# Shaping an antibody Fv against a Pseudomonas DUF2591 protein

This site on the DUF2591 domain-containing protein from Pseudomonas posed a problem of mixed chemistry. Its helices presented aliphatic and polar side chains, while its strands placed glutamates among methionine and aromatic rings. Covering such a surface means displacing water from nonpolar groups without leaving buried charges or hydrogen-bonding groups unpaired.

Target sequence: MNDCELLDLAAKAAGIDLEENRHCPSGGIWIVDKKSGLDVIWSPLTNDGDAMRLATSLQLSILWFTNLQYVMVERRGFGENIGWTEDADRGGALRRAITVVAAQIGTTFP

Starting Fv: VH: QVQLVQSGAEVKKPGASVKVSCKAFGYNVLALAIHWVRQAPGQGLEWVGWIKPLTGDTNYAQKFQGRVTMTRDTSISTAYMELSRLRSDDTAVYYCARDERRRQSLDIWGQGTMVTVSS VL: DIQMTQSPSSVSASVGDRVTIACRASESIDNYLNWYQQRPGKAPQLLIYAASNLHSGVPSRFSGSGSGTDFTLTINSLQPEDFATYYCQQYKSKEWTFGGGTKLEIK

Structure prediction before any mutation:
Amino acid sequence: MNDCELLDLAAKAAGIDLEENRHCPSGGIWIVDKKSGLDVIWSPLTNDGDAMRLATSLQLSILWFTNLQYVMVERRGFGENIGWTEDADRGGALRRAITVVAAQIGTTFP
Amino acid sequence: QVQLVQSGAEVKKPGASVKVSCKAFGYNVLALAIHWVRQAPGQGLEWVGWIKPLTGDTNYAQKFQGRVTMTRDTSISTAYMELSRLRSDDTAVYYCARDERRRQSLDIWGQGTMVTVSS
Amino acid sequence: DIQMTQSPSSVSASVGDRVTIACRASESIDNYLNWYQQRPGKAPQLLIYAASNLHSGVPSRFSGSGSGTDFTLTINSLQPEDFATYYCQQYKSKEWTFGGGTKLEIK
């Protein structure tokens, strides 16, 4: 599954409207902002704010297993563990875990 | 009830490949990794690797890197392990097992698939 | 990477006995160790996770202890169904490894 497919599913879970022709620039996907009606880039894989808002909207739990060098994100029967090798990579691991769990949830919608 | 059901026994010649299947029942297959573990006759357990079903991400034991390929078909809740360039010491029972994510332990095992490599 | 050494490789015991099985890691694995039971001709079954926690449905006569490099599985008052092979397994590293197994036989 590529990042564009992942973001499509995650947006579905969050109730986010995708722009009509779907463009997936590096690390993000074009969406329609509900308040303004304007197209914006949504980037939970690379942007901390987008990732945190996604986790918040889905009420995801975040658990750190620092000695094992991975983070777990979960919600009910959904979940994912993402590991890192360098401490600087922890933010990327968390953003990916959030996005993957959101995508798992997104597979349950039509 | 939660279970993993594997494909039937295989007999292969050296140099061939084998693909074992593992079908999951009774739980959210997308949320839990599937591990593969093998056991040669009269020997102990040997970890082969894991696959994450949604993303297709894998992690292989170094011994199998370059010879093993793990895949899945999420539409039928099935994981696969393919081992290529078989040799006689690949003769083993191959198990799939579910990783209980919170405890990082293999809490549900398939029944095993005997793979025999004979010249 | 991390080698797991079990001792003894086999042990003979009688119903009612207390048995202790050892597992040693080649480097510290904290408490990131599982124990499995494999009855003859069957798939392994999870017994203990995180060194000392009983998996659901496992009888209280089983207990695990240890941390770092030295770990112990203890079976109090052996029952006929306990005659099996026992494996430890570490998950501290990305590459999981099993111990060589300890076969528990009826005397």

All structures and binding effects described here came from computational prediction, and none was measured in an experiment. Numbering is sequential along each chain and follows no antibody scheme. Heavy-chain and light-chain residues belong to the binder. Each round modified the baseline, the best design up to that point, and mutations were kept only when they improved on it.

## Round 1: heavy-chain L54F

Heavy-chain Leu54, in CDR-H2, lay against target Met1, Ala103 and Gln104. L54F was a large gain for predicted binding and became the baseline. The phenylalanine kept those neighbors and reached target Val100 and Thr107, although heavy-chain Leu30 lost its own contact with that threonine. The broader ring probably covered this helical face more completely.

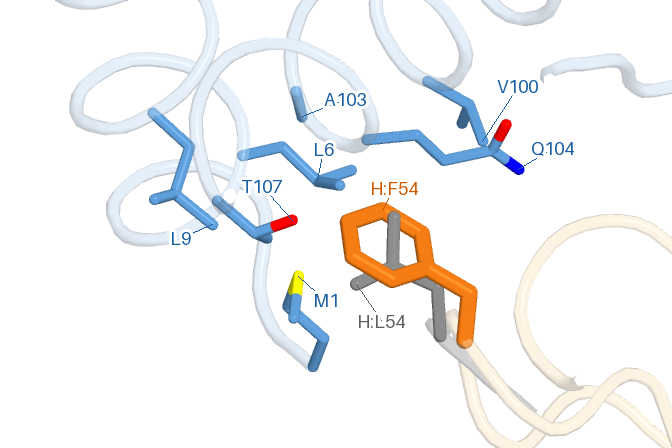
Heavy-chain L54F is shown with the old side chain gray, the new one orange, and target residues including Met1, Val100, Ala103, Gln104 and Thr107 blue. Throughout, dashed lines are the polar contacts of just the one model drawn; the text counts only contacts that most of the models share.

## Round 2: heavy-chain N28F + light-chain Y91T

Heavy-chain Asn28, in CDR-H1, grazed target Gly77 and Phe78, while light-chain Tyr91, in CDR-L3, rested on target Leu68. Predicted binding by the N28F + Y91T variant trailed that of the baseline. The phenylalanine settled against target Phe78, but the threonine scarcely reached the leucine. Losing the tyrosine's cover may have outweighed the added contact.

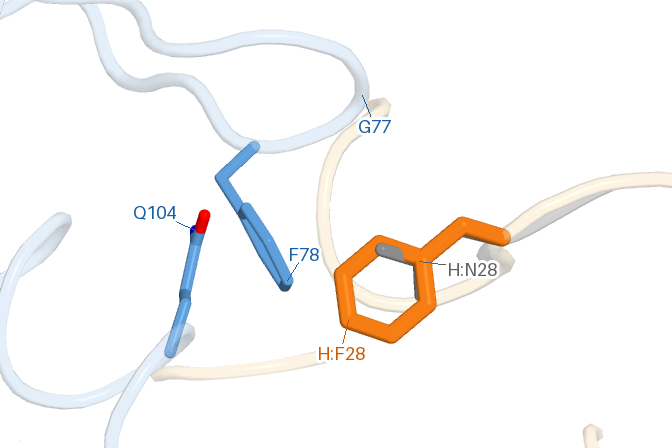
Heavy-chain N28F is shown with target Gly77, Phe78 and Gln104.

## Round 3: heavy-chain T55M + R101H

The binder was changed by T55M + R101H. Heavy-chain Thr55 had touched target Val100 and shared a backbone hydrogen bond with target Met1. Heavy-chain Arg101, in CDR-H3, had lain along target Met72, Gly79 and Glu80 and paired with Glu74.

What followed for predicted binding was severe impairment. The methionine touched target Met1, Leu6 and Val100 without the hydrogen bond, and the histidine retained only target Met72. Either loss could have contributed.

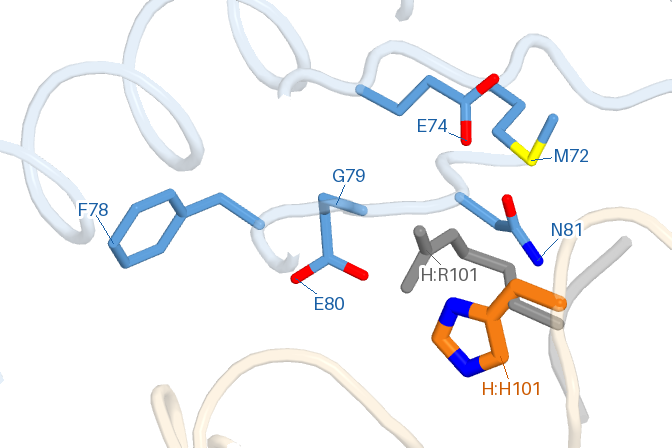
Heavy-chain R101H is shown with target Met72, Glu74, Gly79 and Glu80.

## Round 4: heavy-chain N28Y + P53L

Heavy-chain Asn28 only brushed target Gly77 and Phe78, and heavy-chain Pro53, in CDR-H2, had no consistent target partner. N28Y + P53L was a gain for modelled binding, and both mutations were carried forward.

The tyrosine lay against both target residues, the leucine found no steady contact, and heavy-chain Arg101 lost its salt bridge. Closer packing or an indirect effect of removing proline from the loop could explain the gain.

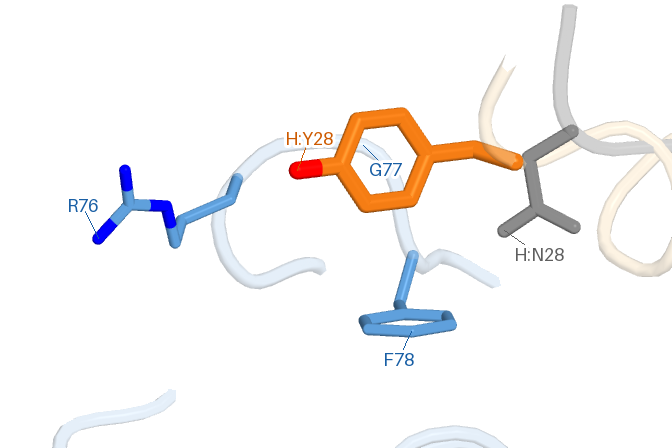
Heavy-chain N28Y is shown with target Arg76, Gly77 and Phe78.

## Round 5: heavy-chain F54H + R102Y

Heavy-chain Phe54 covered the target's helical face, while heavy-chain Arg102, in CDR-H3, touched target Met72 and formed a salt bridge with target Glu74. Computed binding by the F54H + R102Y variant fell far behind that of the baseline. No reliable bound arrangement emerged, so new contacts could not be assigned. A more polar ring and a missing positive charge were both plausible costs.

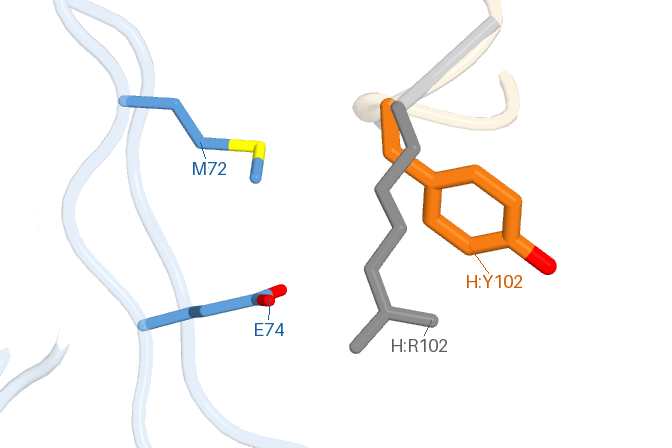
Heavy-chain R102Y is shown near target Met72 and Glu74, with the variant laid onto the baseline's pose.

## Round 6: heavy-chain Y28A + R102K

Y28A + R102K replaced the heavy-chain tyrosine lying on target Gly77 and Phe78 and the arginine engaging target Met72 and Glu74. No net effect on predicted binding followed, and the baseline stood. Both replacements kept those contacts, and heavy-chain Tyr27 gained a hydrogen bond to the backbone of target Arg76. Lysine apparently supplied an adequate charge, and a ring at heavy-chain position 28 seemed dispensable.

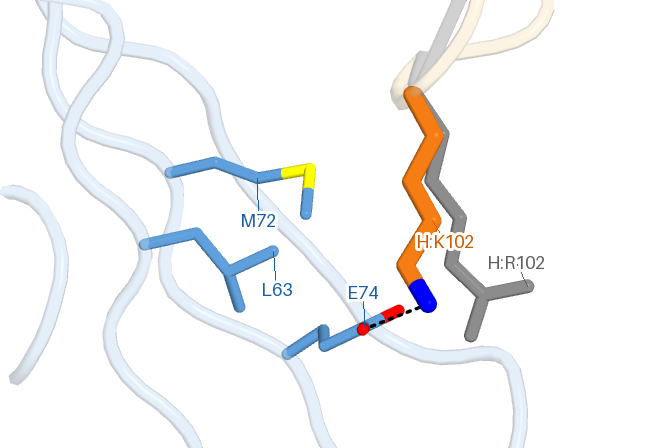
Heavy-chain R102K is shown with target Leu63, Met72 and Glu74.

## Round 7: heavy-chain A31L + light-chain K92D

Heavy-chain Ala31, in CDR-H1, sat against target Phe78, and light-chain Lys92, in CDR-L3, skimmed target Asn67 and Leu68. A31L + K92D was a large loss for predicted binding. The leucine additionally reached target Gln104, but heavy-chain Tyr28 came off target Phe78, suggesting crowding. The aspartate stayed peripheral, although the charge reversal may also have mattered.

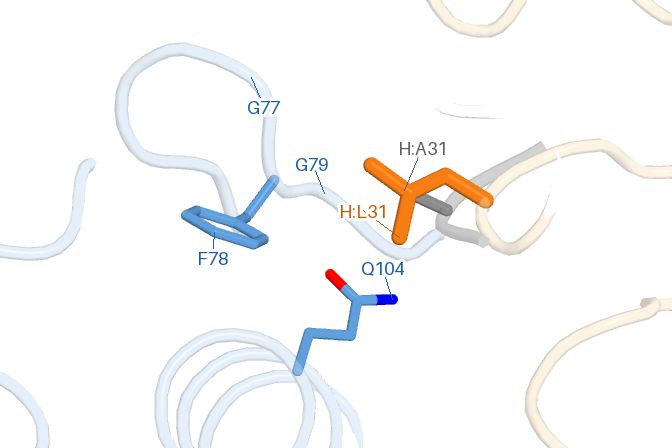
Heavy-chain A31L is shown with target Gly77, Phe78, Gly79 and Gln104.

## Round 8: heavy-chain T55A

Heavy-chain Thr55, in CDR-H2, touched target Val100 and hydrogen-bonded through its backbone to target Met1. Modelled binding by the T55A variant trailed that of the baseline. The hydrogen bond survived, but the valine contact disappeared, and a new contact between heavy-chain Phe54 and target Leu9 did not compensate. The threonine side chain thus appeared to contribute packing of its own.

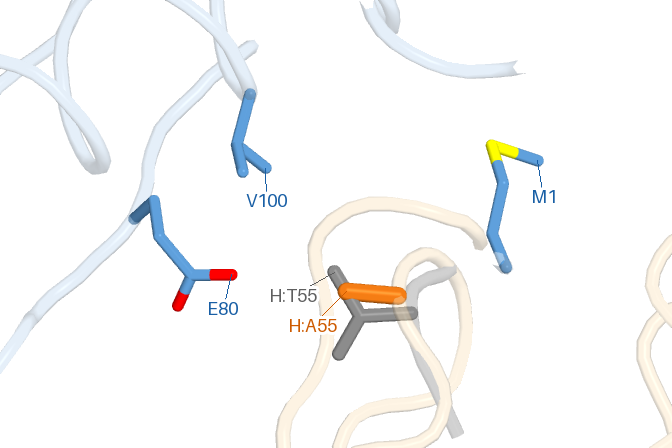
Heavy-chain T55A is shown with target Met1, Glu80 and Val100.

## Round 9: heavy-chain F54V + Q104I

The binder was changed by F54V + Q104I. Heavy-chain Phe54 had spanned the helical face, and heavy-chain Gln104, in CDR-H3, had touched and hydrogen-bonded to target Tyr70. Severe impairment of predicted binding followed. The variant could not be placed on the target with confidence. Valine offers less surface than phenylalanine and isoleucine lacks the hydrogen-bonding amide, so either might have been responsible.

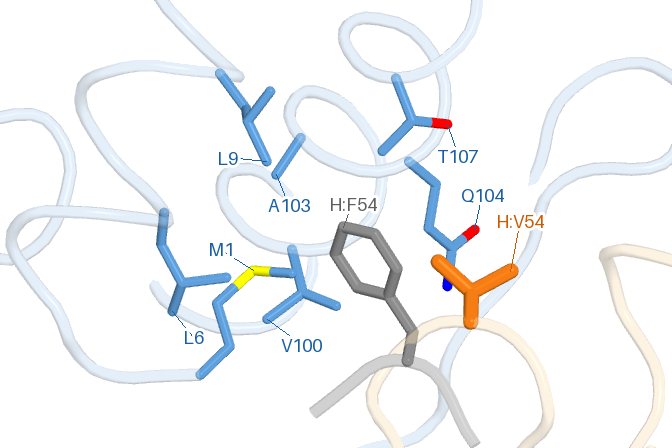
Heavy-chain F54V is shown with target Met1, Val100, Ala103, Gln104 and Thr107.

## Round 10: heavy-chain Y28R + D57N

Heavy-chain Tyr28 rested on target Gly77 and Phe78, while heavy-chain Asp57, in CDR-H2, sat near the like charge of target Glu80. Y28R + D57N was predicted to be binding-neutral and was not kept.

The arginine preserved the packing and hydrogen-bonded to the backbone of target Arg76, while the asparagine had no stable partner. These contacts did not explain why an added bond and the removal of a possible repulsion brought no benefit.

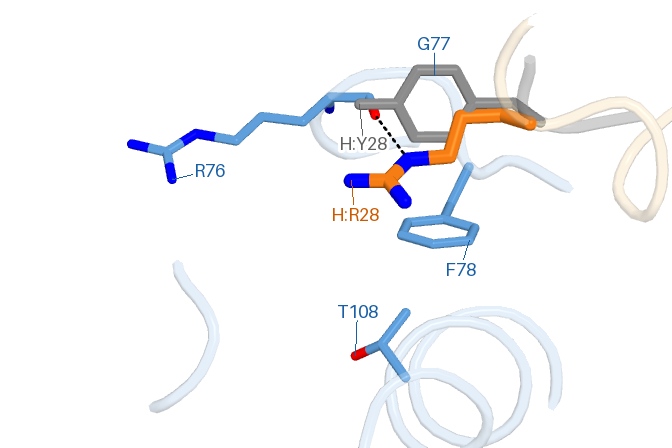
Heavy-chain Y28R is shown with target Arg76, Gly77, Phe78 and Thr108.

## Round 11: heavy-chain K52R

Heavy-chain Lys52, in CDR-H2, lay against target Glu80 in a salt bridge and hydrogen-bonded to the backbone of target Asn81. Predicted binding by the K52R variant fell short of the baseline's. Arginine kept the salt bridge but lost the backbone bond, even as heavy-chain Arg101 regained its pairing with target Glu74. Lysine's compact ammonium group probably suited this geometry better than a broad guanidinium group.

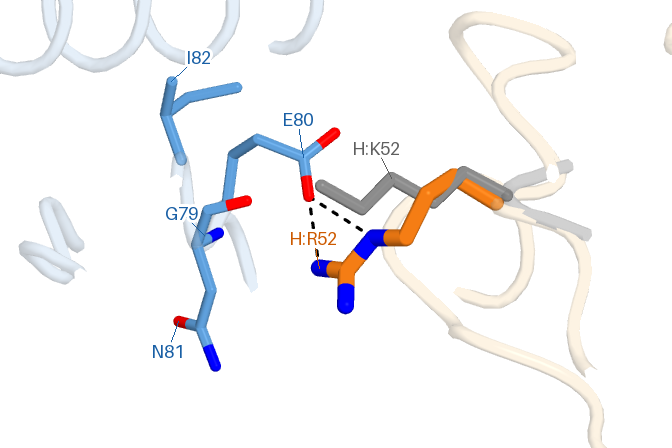
Heavy-chain K52R is shown with target Gly79, Glu80, Asn81 and Ile82.

## Round 12: heavy-chain D57R + light-chain Y32K

D57R + Y32K replaced heavy-chain Asp57, near target Glu80, and light-chain Tyr32, a CDR-L1 residue covering target Asn67 and Leu68. What followed for computed binding was strong impairment. The arginine only grazed target Ile82, the lysine kept just target Leu68, and heavy-chain Arg101 lost contact with target Asn81. Reduced aromatic cover was one likely cost, and neither new charge found a salt bridge.

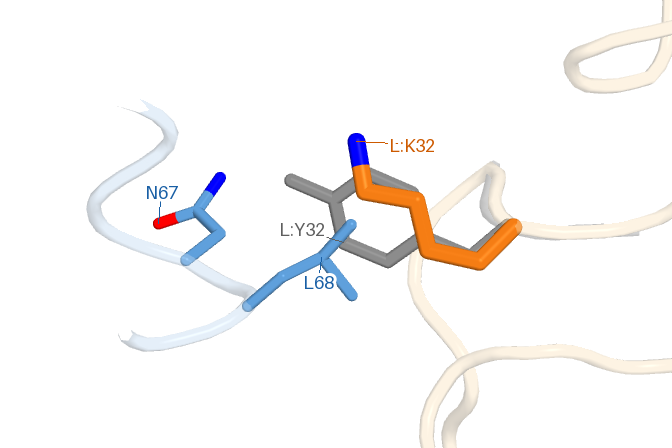
Light-chain Y32K is shown with target Asn67 and Leu68.

## Round 13: heavy-chain K52M + Q104I

Heavy-chain Lys52 engaged target Glu80 and Asn81, and heavy-chain Gln104 hydrogen-bonded to target Tyr70. Predicted binding by the K52M + Q104I variant lagged far behind that of the baseline. The modelled complex was too uncertain to read contacts from. Neither nonpolar replacement could reproduce the original polar bonds, which offered a plausible explanation without separating their effects.

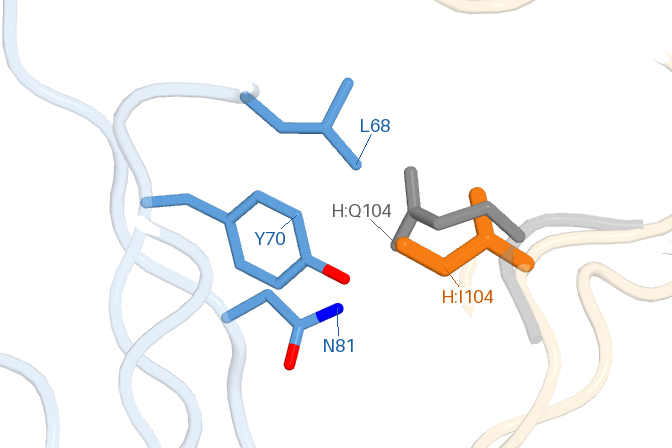
Heavy-chain Q104I is shown near target Leu68, Tyr70 and Asn81, with the variant laid onto the baseline's pose.

## Round 14: heavy-chain R101Q

In this baseline, heavy-chain Arg101 stretched across target Met72, Gly79, Glu80 and Asn81, with its backbone hydrogen-bonded to the last. R101Q was a loss for predicted binding. The glutamine hydrogen-bonded to the side chain and backbone of target Asn81, but its packing shrank to target Met72. Those bonds apparently could not replace arginine's long reach and positive charge over an acidic surface.

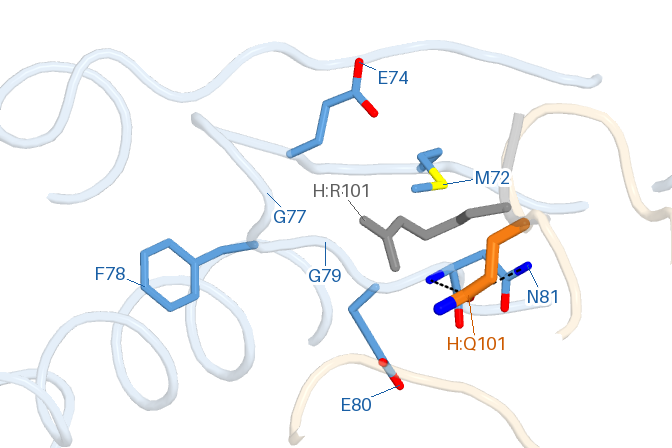
Heavy-chain R101Q is shown with target Met72, Glu74, Gly79, Glu80 and Asn81.

## Round 15: heavy-chain A31S + D99L

The binder was changed by A31S + D99L. Heavy-chain Ala31 had touched target Phe78, whereas heavy-chain Asp99, in CDR-H3, had made no lasting target contact. Enhancement of predicted binding followed, and the variant became the baseline.

The serine kept the packing and added a hydrogen bond to target Gln104. The leucine only brushed target Asn81, while heavy-chain Arg101 recovered its salt bridge with target Glu74. The small hydroxyl, the removal of a negative charge from CDR-H3, or both may have helped.

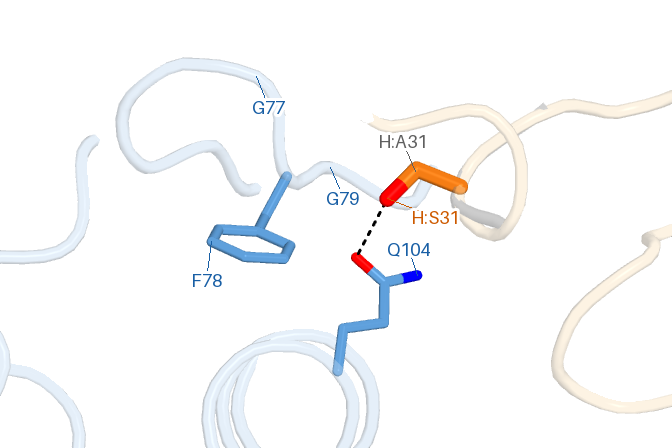
Heavy-chain A31S is shown with target Gly77, Phe78, Gly79 and Gln104.

## Round 16: heavy-chain T55G + R101M

Heavy-chain Thr55 engaged target Met1 and Val100, and heavy-chain Arg101 paired with target Glu74 while lying over target Gly79 and Glu80. T55G + R101M was a large loss for modelled binding. The glycine hardly reached target Met1, and the methionine covered the strands without a salt bridge. Heavy-chain Ser31 and Phe54 also lost contacts with the helix, suggesting a disturbance beyond the mutated sites.

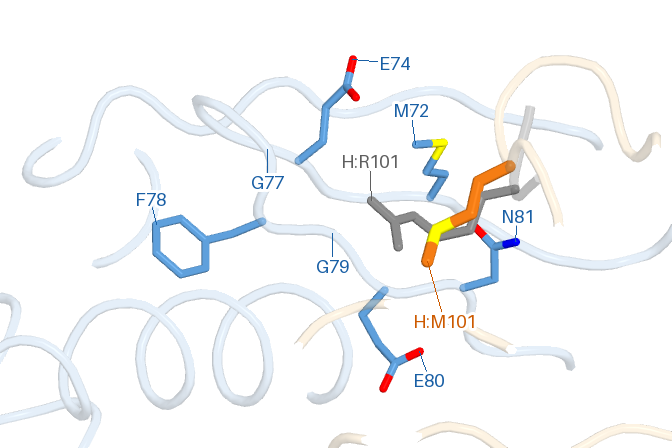
Heavy-chain R101M is shown with target Met72, Glu74, Gly79 and Glu80.

## Round 17: heavy-chain F54V + T55F

Heavy-chain Phe54 sat among target Met1, Leu6, Val100, Ala103, Gln104 and Thr107, beside the backbone hydrogen bond of heavy-chain Thr55. Predicted binding by the F54V + T55F variant trailed the baseline's by a wide margin. The valine touched only target Gln104. The relocated ring recovered part of the patch but missed target Val100 and Thr107, and the backbone bond vanished. The ring's exact placement seemed to matter.

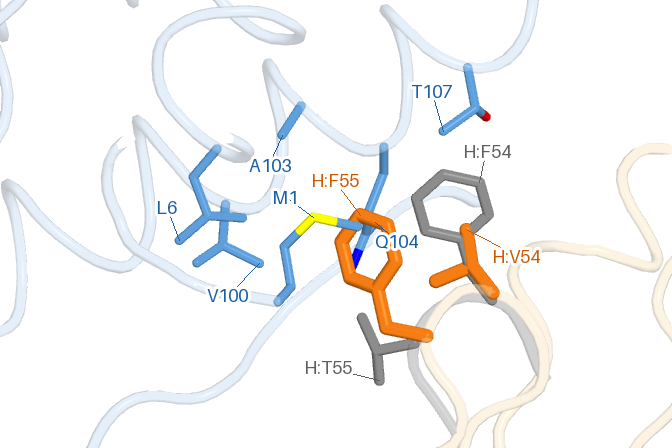
Heavy-chain F54V + T55F is shown near target Met1, Leu6, Val100, Ala103, Gln104 and Thr107, with the old binder laid onto the new pose.

## Round 18: heavy-chain D57W + R101I

D57W + R101I replaced heavy-chain Asp57, now paired with target Arg96, and heavy-chain Arg101, paired with target Glu74. What followed for predicted binding was severe impairment. The tryptophan lay on target Ile82, Arg96 and Val100, and the isoleucine on target Met72, Glu80 and Asn81. This packing probably could not repay the lost salt bridges, and heavy-chain Ser31 also slipped off target Phe78.

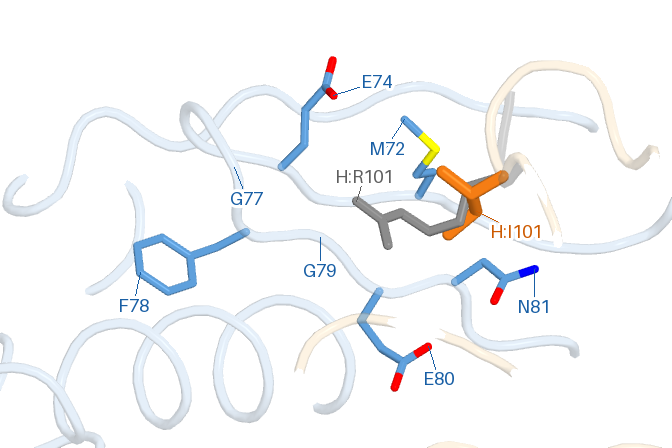
Heavy-chain R101I is shown with target Met72, Glu74, Glu80 and Asn81.

## The final design

The best design was the round 15 variant, carrying heavy-chain N28Y + A31S + P53L + L54F + D99L and an unchanged light chain. Its predicted binding far surpassed that of the starting Fv, and its interface was modelled with confidence.

Final Fv: VH: QVQLVQSGAEVKKPGASVKVSCKAFGYYVLSLAIHWVRQAPGQGLEWVGWIKLFTGDTNYAQKFQGRVTMTRDTSISTAYMELSRLRSDDTAVYYCARLERRRQSLDIWGQGTMVTVSS VL: DIQMTQSPSSVSASVGDRVTIACRASESIDNYLNWYQQRPGKAPQLLIYAASNLHSGVPSRFSGSGSGTDFTLTINSLQPEDFATYYCQQYKSKEWTFGGGTKLEIK

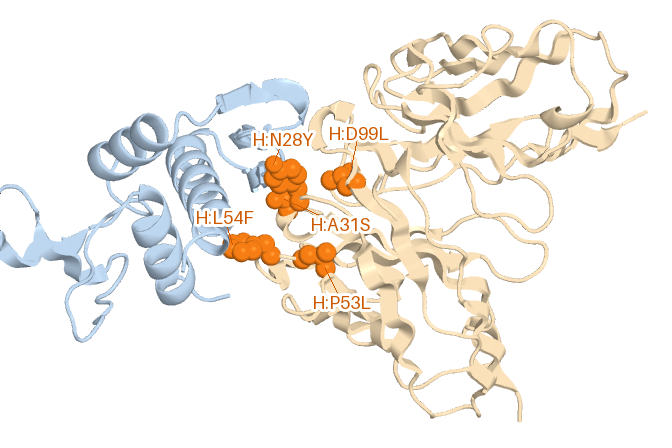
The whole final complex is shown with the target pale blue, the binder pale orange, and side chains that differ from the start as orange spheres.

## What this target wants from a binder

On the helical face, the predictions favored phenylalanine at heavy-chain position 54, followed by a threonine that touched target Val100 and kept the backbone bond to target Met1. Along the strands they favored particular positive side chains: heavy-chain Lys52 for target Glu80 and Asn81, heavy-chain Arg101 across the acidic surface, and arginine or lysine at heavy-chain position 102 for target Glu74. Single mutations supported the choices at heavy-chain positions 52, 54, 55 and 101.

The other preferences rested on paired mutations and were less certain. They pointed to a small residue such as serine at heavy-chain position 31, glutamine at heavy-chain position 104, and light-chain Tyr32 and Tyr91 over target Leu68. Heavy-chain position 28 tolerated varied side chains, and heavy-chain position 57 accepted aspartate or asparagine. Any benefit from heavy-chain Leu53 or Leu99 was probably indirect.

The predictions disfavored variants that shrank or moved the CDR-H2 ring, added bulk at heavy-chain position 31, or traded salt bridges and hydrogen bonds with the target for nonpolar contact alone.